# Fitting a nanobody to a helical face of a Chryseobacterium DUF4129 protein

A protein surface that mixes aromatic rings with charged and polar groups poses a chemical problem. A binder must cover the nonpolar patches closely while giving any polar group it buries a partner to replace water. The mostly helical site considered here, on a DUF4129 domain-containing protein from Chryseobacterium, has this character.

The target sequence, which may be one domain of the protein: MKFEKSGDFRSAVRYQFLFVLKKLSDKKLITWNPEKTNKDYVAELQTSHLKNAFYDLSYIFDYVWYGEFTIDEESYIKFKNQYQSFKA

The starting nanobody: EVQLVESGGGLVQPGGSLRLSCAASGRTSDIHKMGWFRQAPGKGRELVASIARKDGWTYYPDSVEGRFTISRDNAKRMVYLQMNSLRAEDTAVYYCAAKDIFLDGGRYYYWGQGTQVTVSS

Residues are numbered sequentially along each chain, without an antibody numbering scheme. All structures are models, and every verdict on binding is a prediction from a computed interface score rather than a measurement. Each step alters the incumbent, the best design so far, and is compared with it.

## Step 1: G105R

Gly105, in the binder's CDR3, forms a backbone hydrogen bond to the target's Gln82. With arginine here, the nanobody is a poorer predicted binder. The model cannot place it reliably, so there are no new contacts to read. A long, positive side chain may be unwelcome near the target's Lys78. Glycine stays.

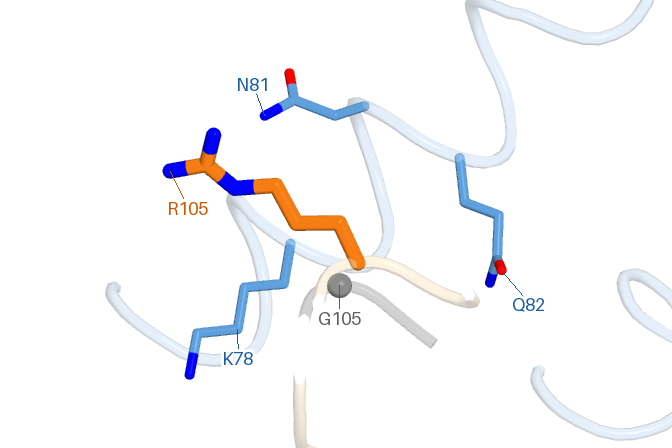
G105R near the target's Lys78, Asn81 and Gln82, with the old residue in gray, the new one in orange and target residues in blue. In every panel, a dashed line is a polar contact in that particular model; the text counts only contacts that most of the models share.

## Step 2: S50Q

The binder's Ser50, in CDR2, only grazes the target's Asn52. Replacing it with glutamine is expected to reduce affinity, and the starting design remains the incumbent. Gln50 does hydrogen-bond to Asn52, but the binder's Ile101 gains contact with the target's Asp56 and loses Phe79. The longer side chain may shift the interface, costing more in hydrophobic packing than the new bond repays.

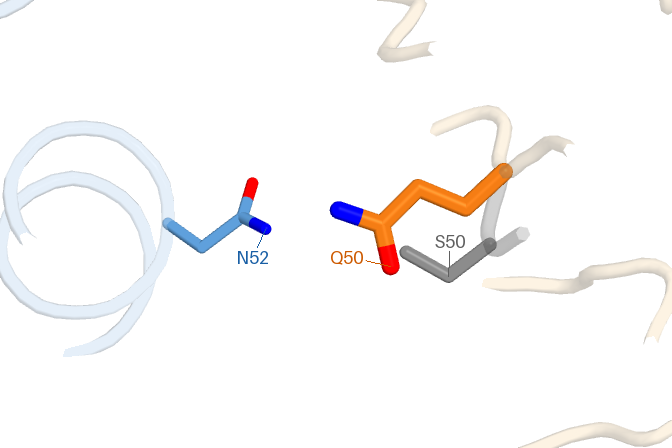
S50Q beside the target's Asn52.

## Step 3: A52G and W57F

Both substitutions are in CDR2. Ala52 rests on the target's Tyr55, while Trp57 lies against Val42, Lys51, Asn52 and Tyr55. The pair is inferior by the score and is dropped. Phe57 keeps the tryptophan's partners, but Gly52 hardly reaches Tyr55, and the binder's Lys54 loses both its packing on the target's Tyr59 and its salt bridge to Asp62. This step alone cannot tell which substitution is responsible.

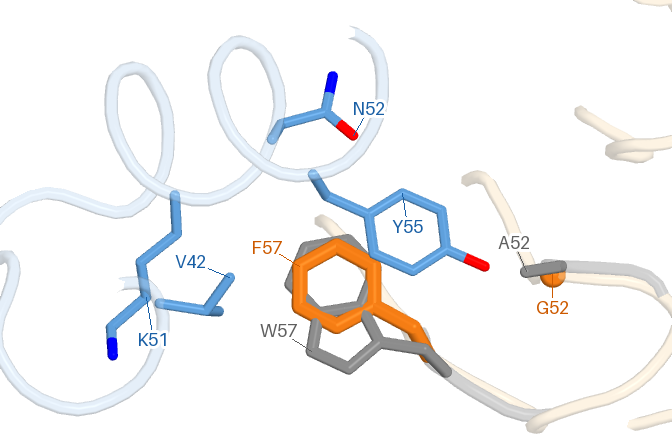
A52G and W57F with the target's Val42, Lys51, Asn52 and Tyr55.

## Step 4: W57F

Now only Trp57 changes, in its place against the target's Val42, Lys51, Asn52 and Tyr55. The result is expected to be a stronger binder and becomes the incumbent. Phenylalanine covers the same residues, perhaps more comfortably with its smaller ring. The gain comes even though the binder's Lys54 again loses its salt bridge to the target's Asp62. The comparison points to A52G as the liability in step 3, probably because it removes a methyl group from Tyr55 and loosens the loop.

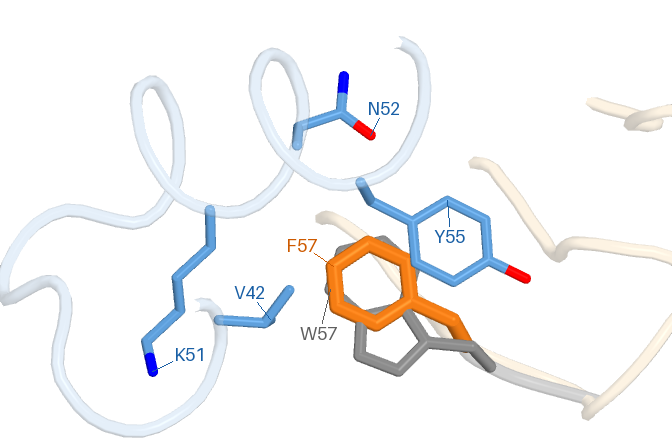
W57F among the target's Val42, Lys51, Asn52 and Tyr55.

## Step 5: A52K and G105A

In the incumbent, the binder's Ala52 sits against the target's Tyr55, and Gly105 makes only glancing contact with Gln82. This double substitution gives a far poorer predicted binder, with no dependable docking geometry, and is discarded. Lysine may be too large for a space that suits a methyl group, although its effect cannot be separated from that of Ala105.

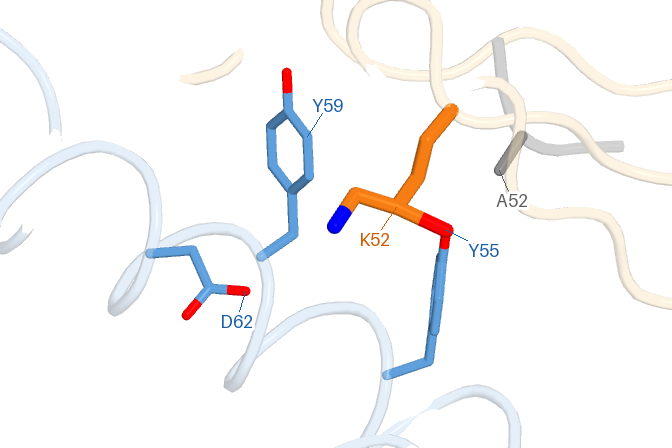
A52K near the target's Tyr55, Tyr59 and Asp62.

## Step 6: F57M and K99R

The binder's Phe57 covers the target's patch of Val42, Lys51, Asn52 and Tyr55, and Lys99 in CDR3 forms a salt bridge to Asp56. Together, the substitutions are expected to reduce affinity greatly, and neither is kept. The model finds no convincing complex. Methionine gives up a flat ring, and arginine keeps the charge but changes its shape and reach, so either could be at fault.

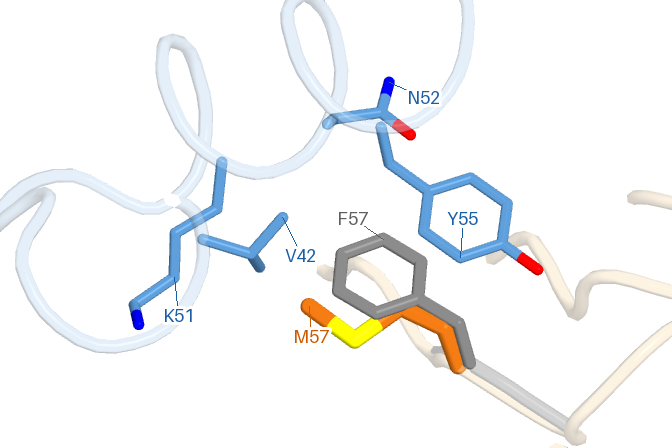
F57M with the target's Val42, Lys51, Asn52 and Tyr55.

## Step 7: H32L and F102L

His32, in CDR1, contacts the target's Tyr55 and Tyr59 and hydrogen-bonds to Asp56. Phe102, in CDR3, lies against the target's Tyr63 and Phe79. The variant with both leucines is superior by the score and takes over as incumbent.

Leu32 retains only Tyr59 and Leu102 only Phe79, so the list of contacts does not explain the gain. Aliphatic side chains may settle against these rings with less strain, but neither substitution can be credited separately.

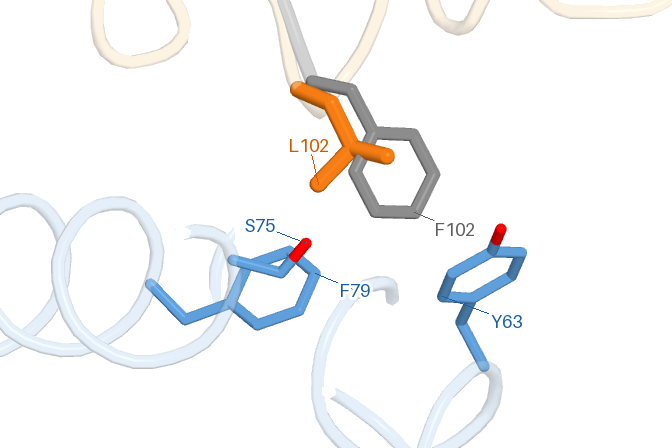
F102L near the target's Tyr63, Ser75 and Phe79.

## Step 8: K54Y

Lys54, in the binder's CDR2, leans on the target's Tyr59. With tyrosine in its place, the design is expected to be a weaker binder, so lysine stays. Tyr54 contacts the same ring and adds no new partner. Lysine's flexible chain may fit better, and its charge may still be useful near the target's Asp62 without a steady salt bridge.

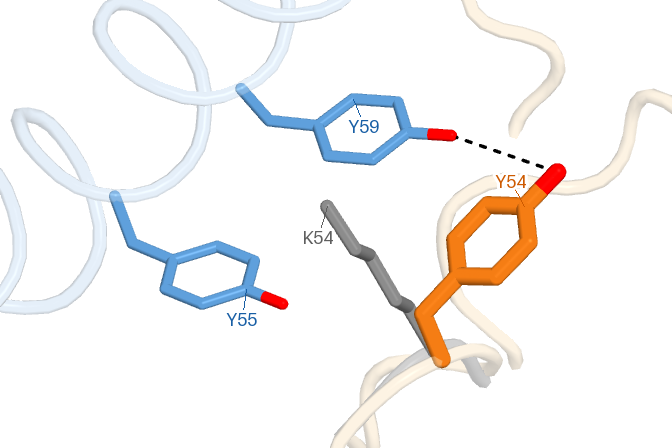
K54Y beside the target's Tyr55 and Tyr59.

## Step 9: L102I and G106K

In CDR3, Leu102 contacts the target's Phe79 and Gly106 just brushes Gln82. The combination is inferior by the score, leaving the incumbent in place. Ile102 trades Phe79 for Tyr63 and Phe69, while Lys106 finds no lasting partner on the target. Isoleucine branches closer to the backbone, which may steer it away from a useful contact, but losing the flexible glycine could also matter.

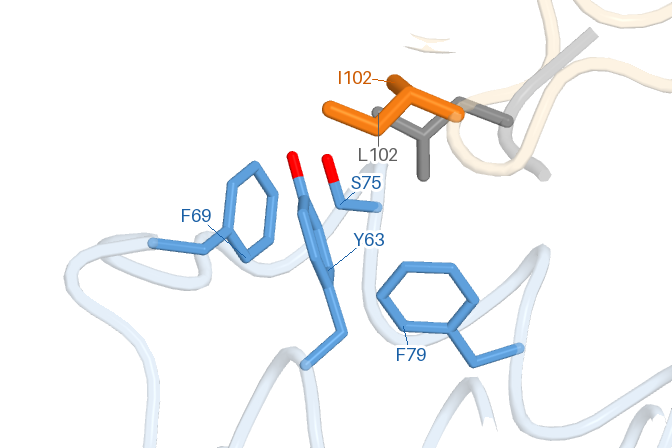
L102I among the target's Tyr63, Phe69, Ser75 and Phe79.

## Step 10: L102Y

The binder's Leu102, still against the target's Phe79, now changes alone. Tyrosine makes a poorer predicted binder and is not retained. It also reaches Phe79, so the contacts offer little explanation. A rigid ring with an unpaired hydroxyl may suit this hydrophobic area less well than leucine does.

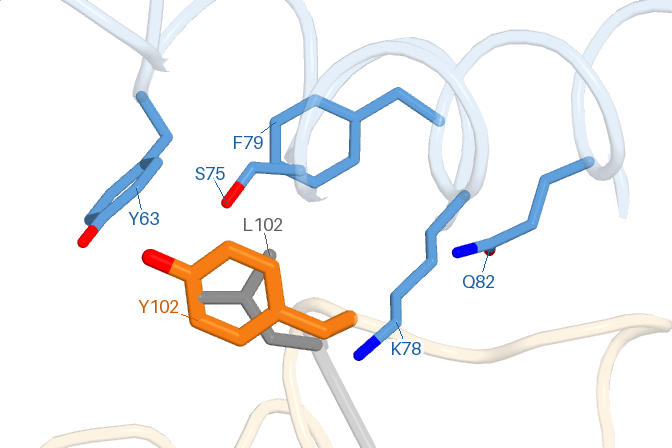
L102Y with the target's Tyr63, Ser75, Lys78, Phe79 and Gln82.

## Step 11: L32M

Leu32 in CDR1 rests on the target's Tyr59. Substituting methionine is expected to enhance affinity, and this design becomes the incumbent. Met32 keeps Tyr59 and also lies against Asp56. Its longer, unbranched side chain probably follows the helix surface more closely while remaining nonpolar enough for the tyrosine ring.

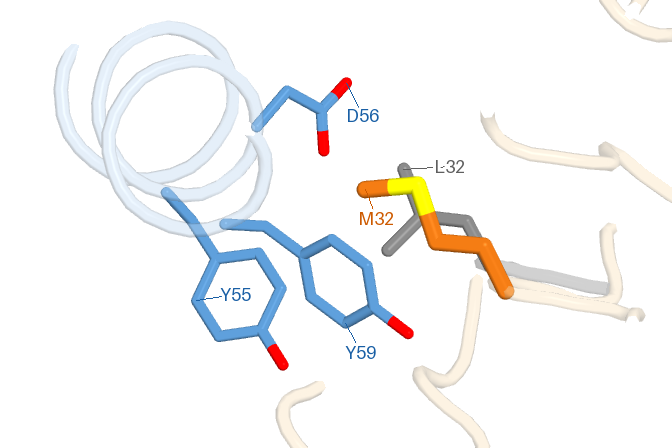
L32M beside the target's Tyr55, Asp56 and Tyr59.

## Step 12: F57D

The binder's Phe57 spans the target's Val42, Lys51, Asn52 and Tyr55. Aspartate here is far inferior by the score, and phenylalanine stays. No trustworthy bound arrangement emerges. Although the target's Lys39 and Lys51 are nearby, a short carboxylate probably cannot replace the ring's broad nonpolar surface, and it is costly to strip of water.

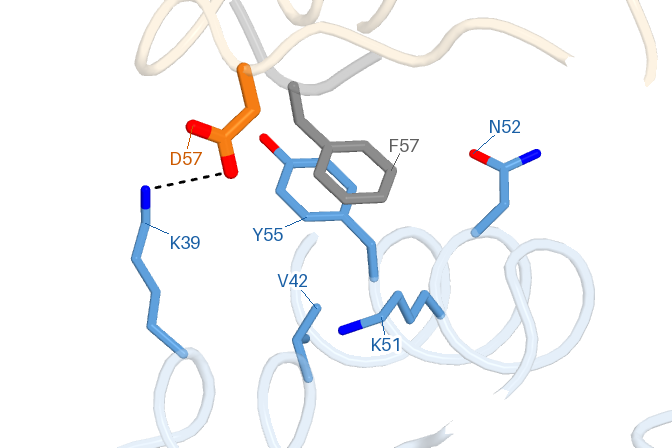
F57D near the target's Lys39, Val42, Lys51, Asn52 and Tyr55.

## Step 13: F57K

Lysine brings the opposite charge to the binder's position 57, where phenylalanine covers the target's Val42, Lys51, Asn52 and Tyr55. This variant is expected to be a much weaker binder and is set aside. Its placement on the target is also uncertain. Since both charges fare badly, the likely requirement is an uncharged, flat surface, and lysine may additionally be repelled by Lys51.

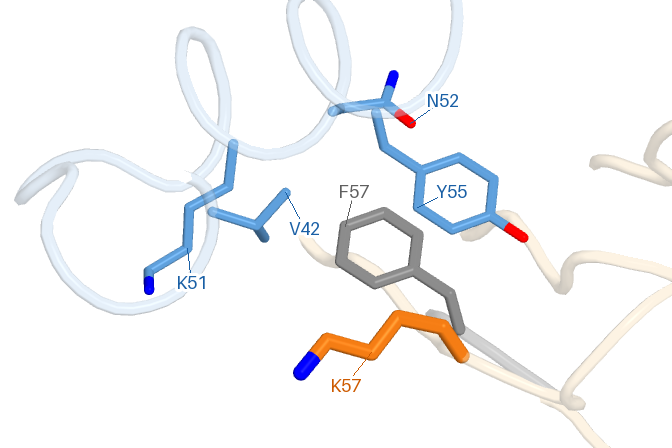
F57K with the target's Val42, Lys51, Asn52 and Tyr55.

## Step 14: S50R

The binder's Ser50 remains in faint contact with the target's Asn52. Arginine is expected to reduce affinity sharply, so serine is kept. The model does not settle on a complex, even with the target's Asp56 nearby as a possible charge partner. Taken with the glutamine result, this suggests that position 50 has little room for a long side chain.

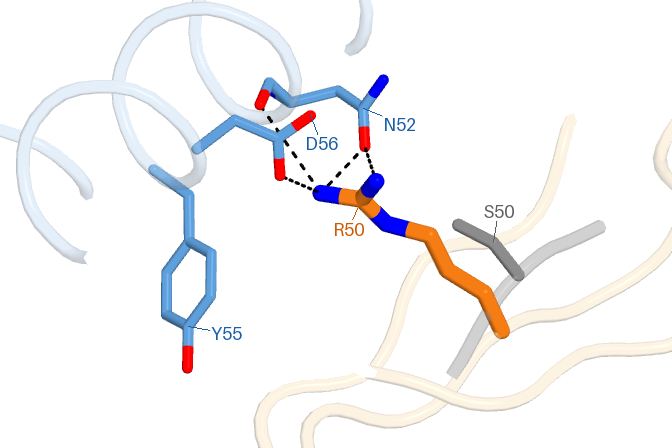
S50R near the target's Asn52, Tyr55 and Asp56.

## Step 15: M32V

The binder's Met32 lies along the target's Asp56 and Tyr59. Valine yields a poorer predicted binder, and methionine stays. Val32 touches only Tyr59. Elsewhere, the binder's Lys33 loses its packing on the target's Tyr55, and Leu102 loses Phe79. Methionine, leucine and valine are all hydrophobic, so their ranking in that order suggests that reach matters here.

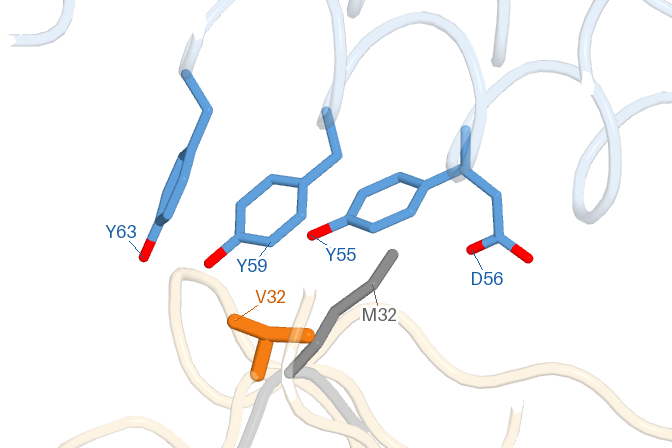
M32V beside the target's Tyr55, Asp56, Tyr59 and Tyr63.

## Step 16: S50L and G105N

The binder's Ser50 and Gly105 only skim the target, at Asn52 and Gln82 respectively. By the score, the double substitution is far inferior, and the incumbent stands. Leu50 still scarcely meets Asn52, and Asn105 grazes the target's Asn81, which hardly accounts for so large a drop. Crowding at position 50 would agree with the glutamine and arginine results, but Asn105 may contribute.

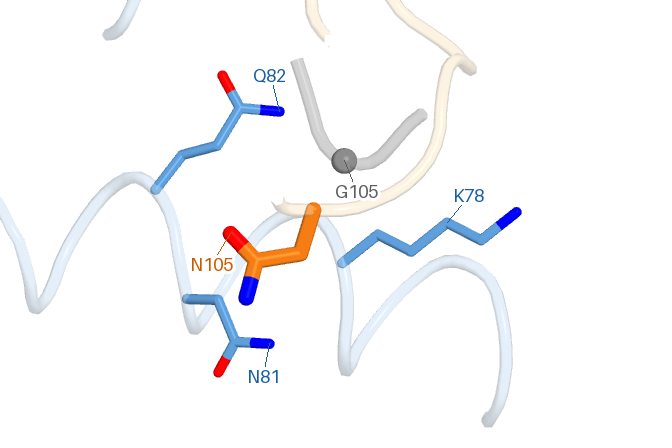
G105N near the target's Lys78, Asn81 and Gln82.

## Step 17: K54F

Phenylalanine replaces the binder's Lys54, which lies on the target's Tyr59. The design is expected to be a weaker binder and is not carried forward. Phe54 makes only marginal contact with Tyr59. The binder's Met32 picks up the target's Tyr55, but Leu102 loses Phe79. Both aromatic replacements fall short, suggesting that lysine's flexibility or charge matters more than having a ring beside Tyr59.

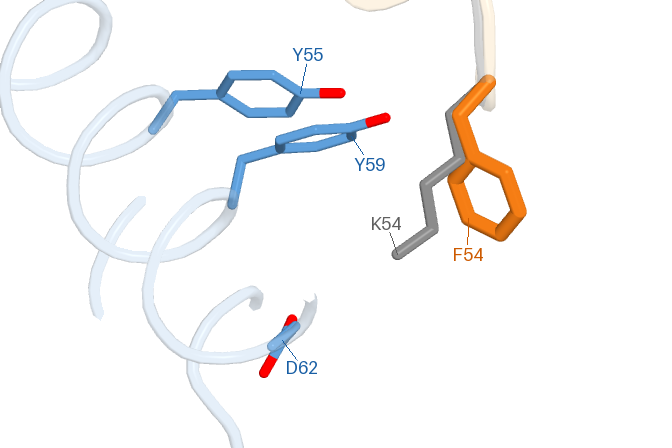
K54F near the target's Tyr55, Tyr59 and Asp62.

## Step 18: G105D

Aspartate replaces the binder's Gly105, which sits at the fringe of the interface by the target's Gln82. Predicted affinity is essentially unchanged, so the incumbent keeps its glycine. Asp105 rests against the target's Lys78, without a modelled salt bridge. The position can therefore accept a side chain, and the contrast with arginine suggests that a short, negative one is easier to accommodate near this lysine.

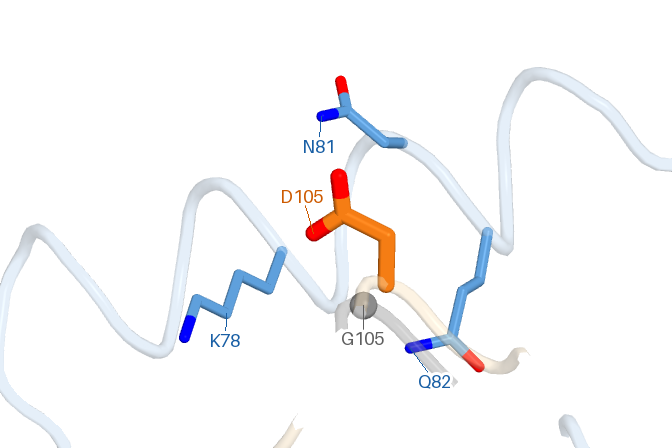
G105D with the target's Lys78, Asn81 and Gln82.

## The resulting design

The best design is the incumbent from step 11, which differs from the start by H32M, W57F and F102L. It is a far better predicted binder than the starting nanobody, and its interface is modelled with confidence.

Its sequence: EVQLVESGGGLVQPGGSLRLSCAASGRTSDIMKMGWFRQAPGKGRELVASIARKDGFTYYPDSVEGRFTISRDNAKRMVYLQMNSLRAEDTAVYYCAAKDILLDGGRYYYWGQGTQVTVSS

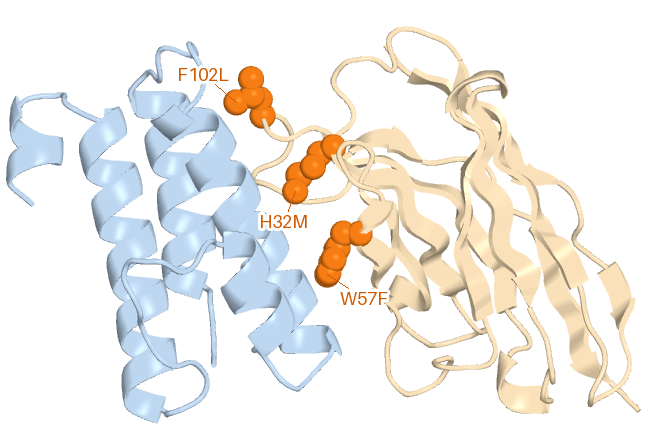
The whole final complex, with the target in pale blue, the binder in pale orange and the side chains that differ from the start as orange spheres.

## What this target wants from a binder

The predictions favor close nonpolar packing along the target's aromatic residues. Binder position 57 does best with phenylalanine over Val42, Lys51, Asn52 and Tyr55. Position 32 favors a long, flexible hydrophobic side chain that reaches both Asp56 and Tyr59. In CDR3, Ile101 contacts the target's Tyr59, Ile60, Tyr63 and Phe79, while Leu102 meets Phe69 and Phe79 in the final model. Leucine is preferred there to tyrosine, though its advantage over phenylalanine is seen only together with H32L.

Polar contacts accompany this packing. The binder's Lys33 and Lys99 form salt bridges to the target's Asp56, and Lys33 also hydrogen-bonds to Asn52. The binder's Asp55 hydrogen-bonds to the target's Tyr55, its Tyr59 lies against Ser48 and Asn52, and its framework Tyr60 makes a backbone hydrogen bond to Ser48. None of these binder residues is varied alone, so their individual worth is unknown.

Elsewhere on the binder, the predictions favor keeping a small serine at 50, alanine at 52 and lysine at 54, with glycine or aspartate at 105. They disfavor either charge at 57, larger side chains at 50, aromatic rings at 54, a short branched residue at 32 and arginine at 105. Across these steps, fit appears to be a better guide to predicted affinity than the gain or loss of any one polar bond.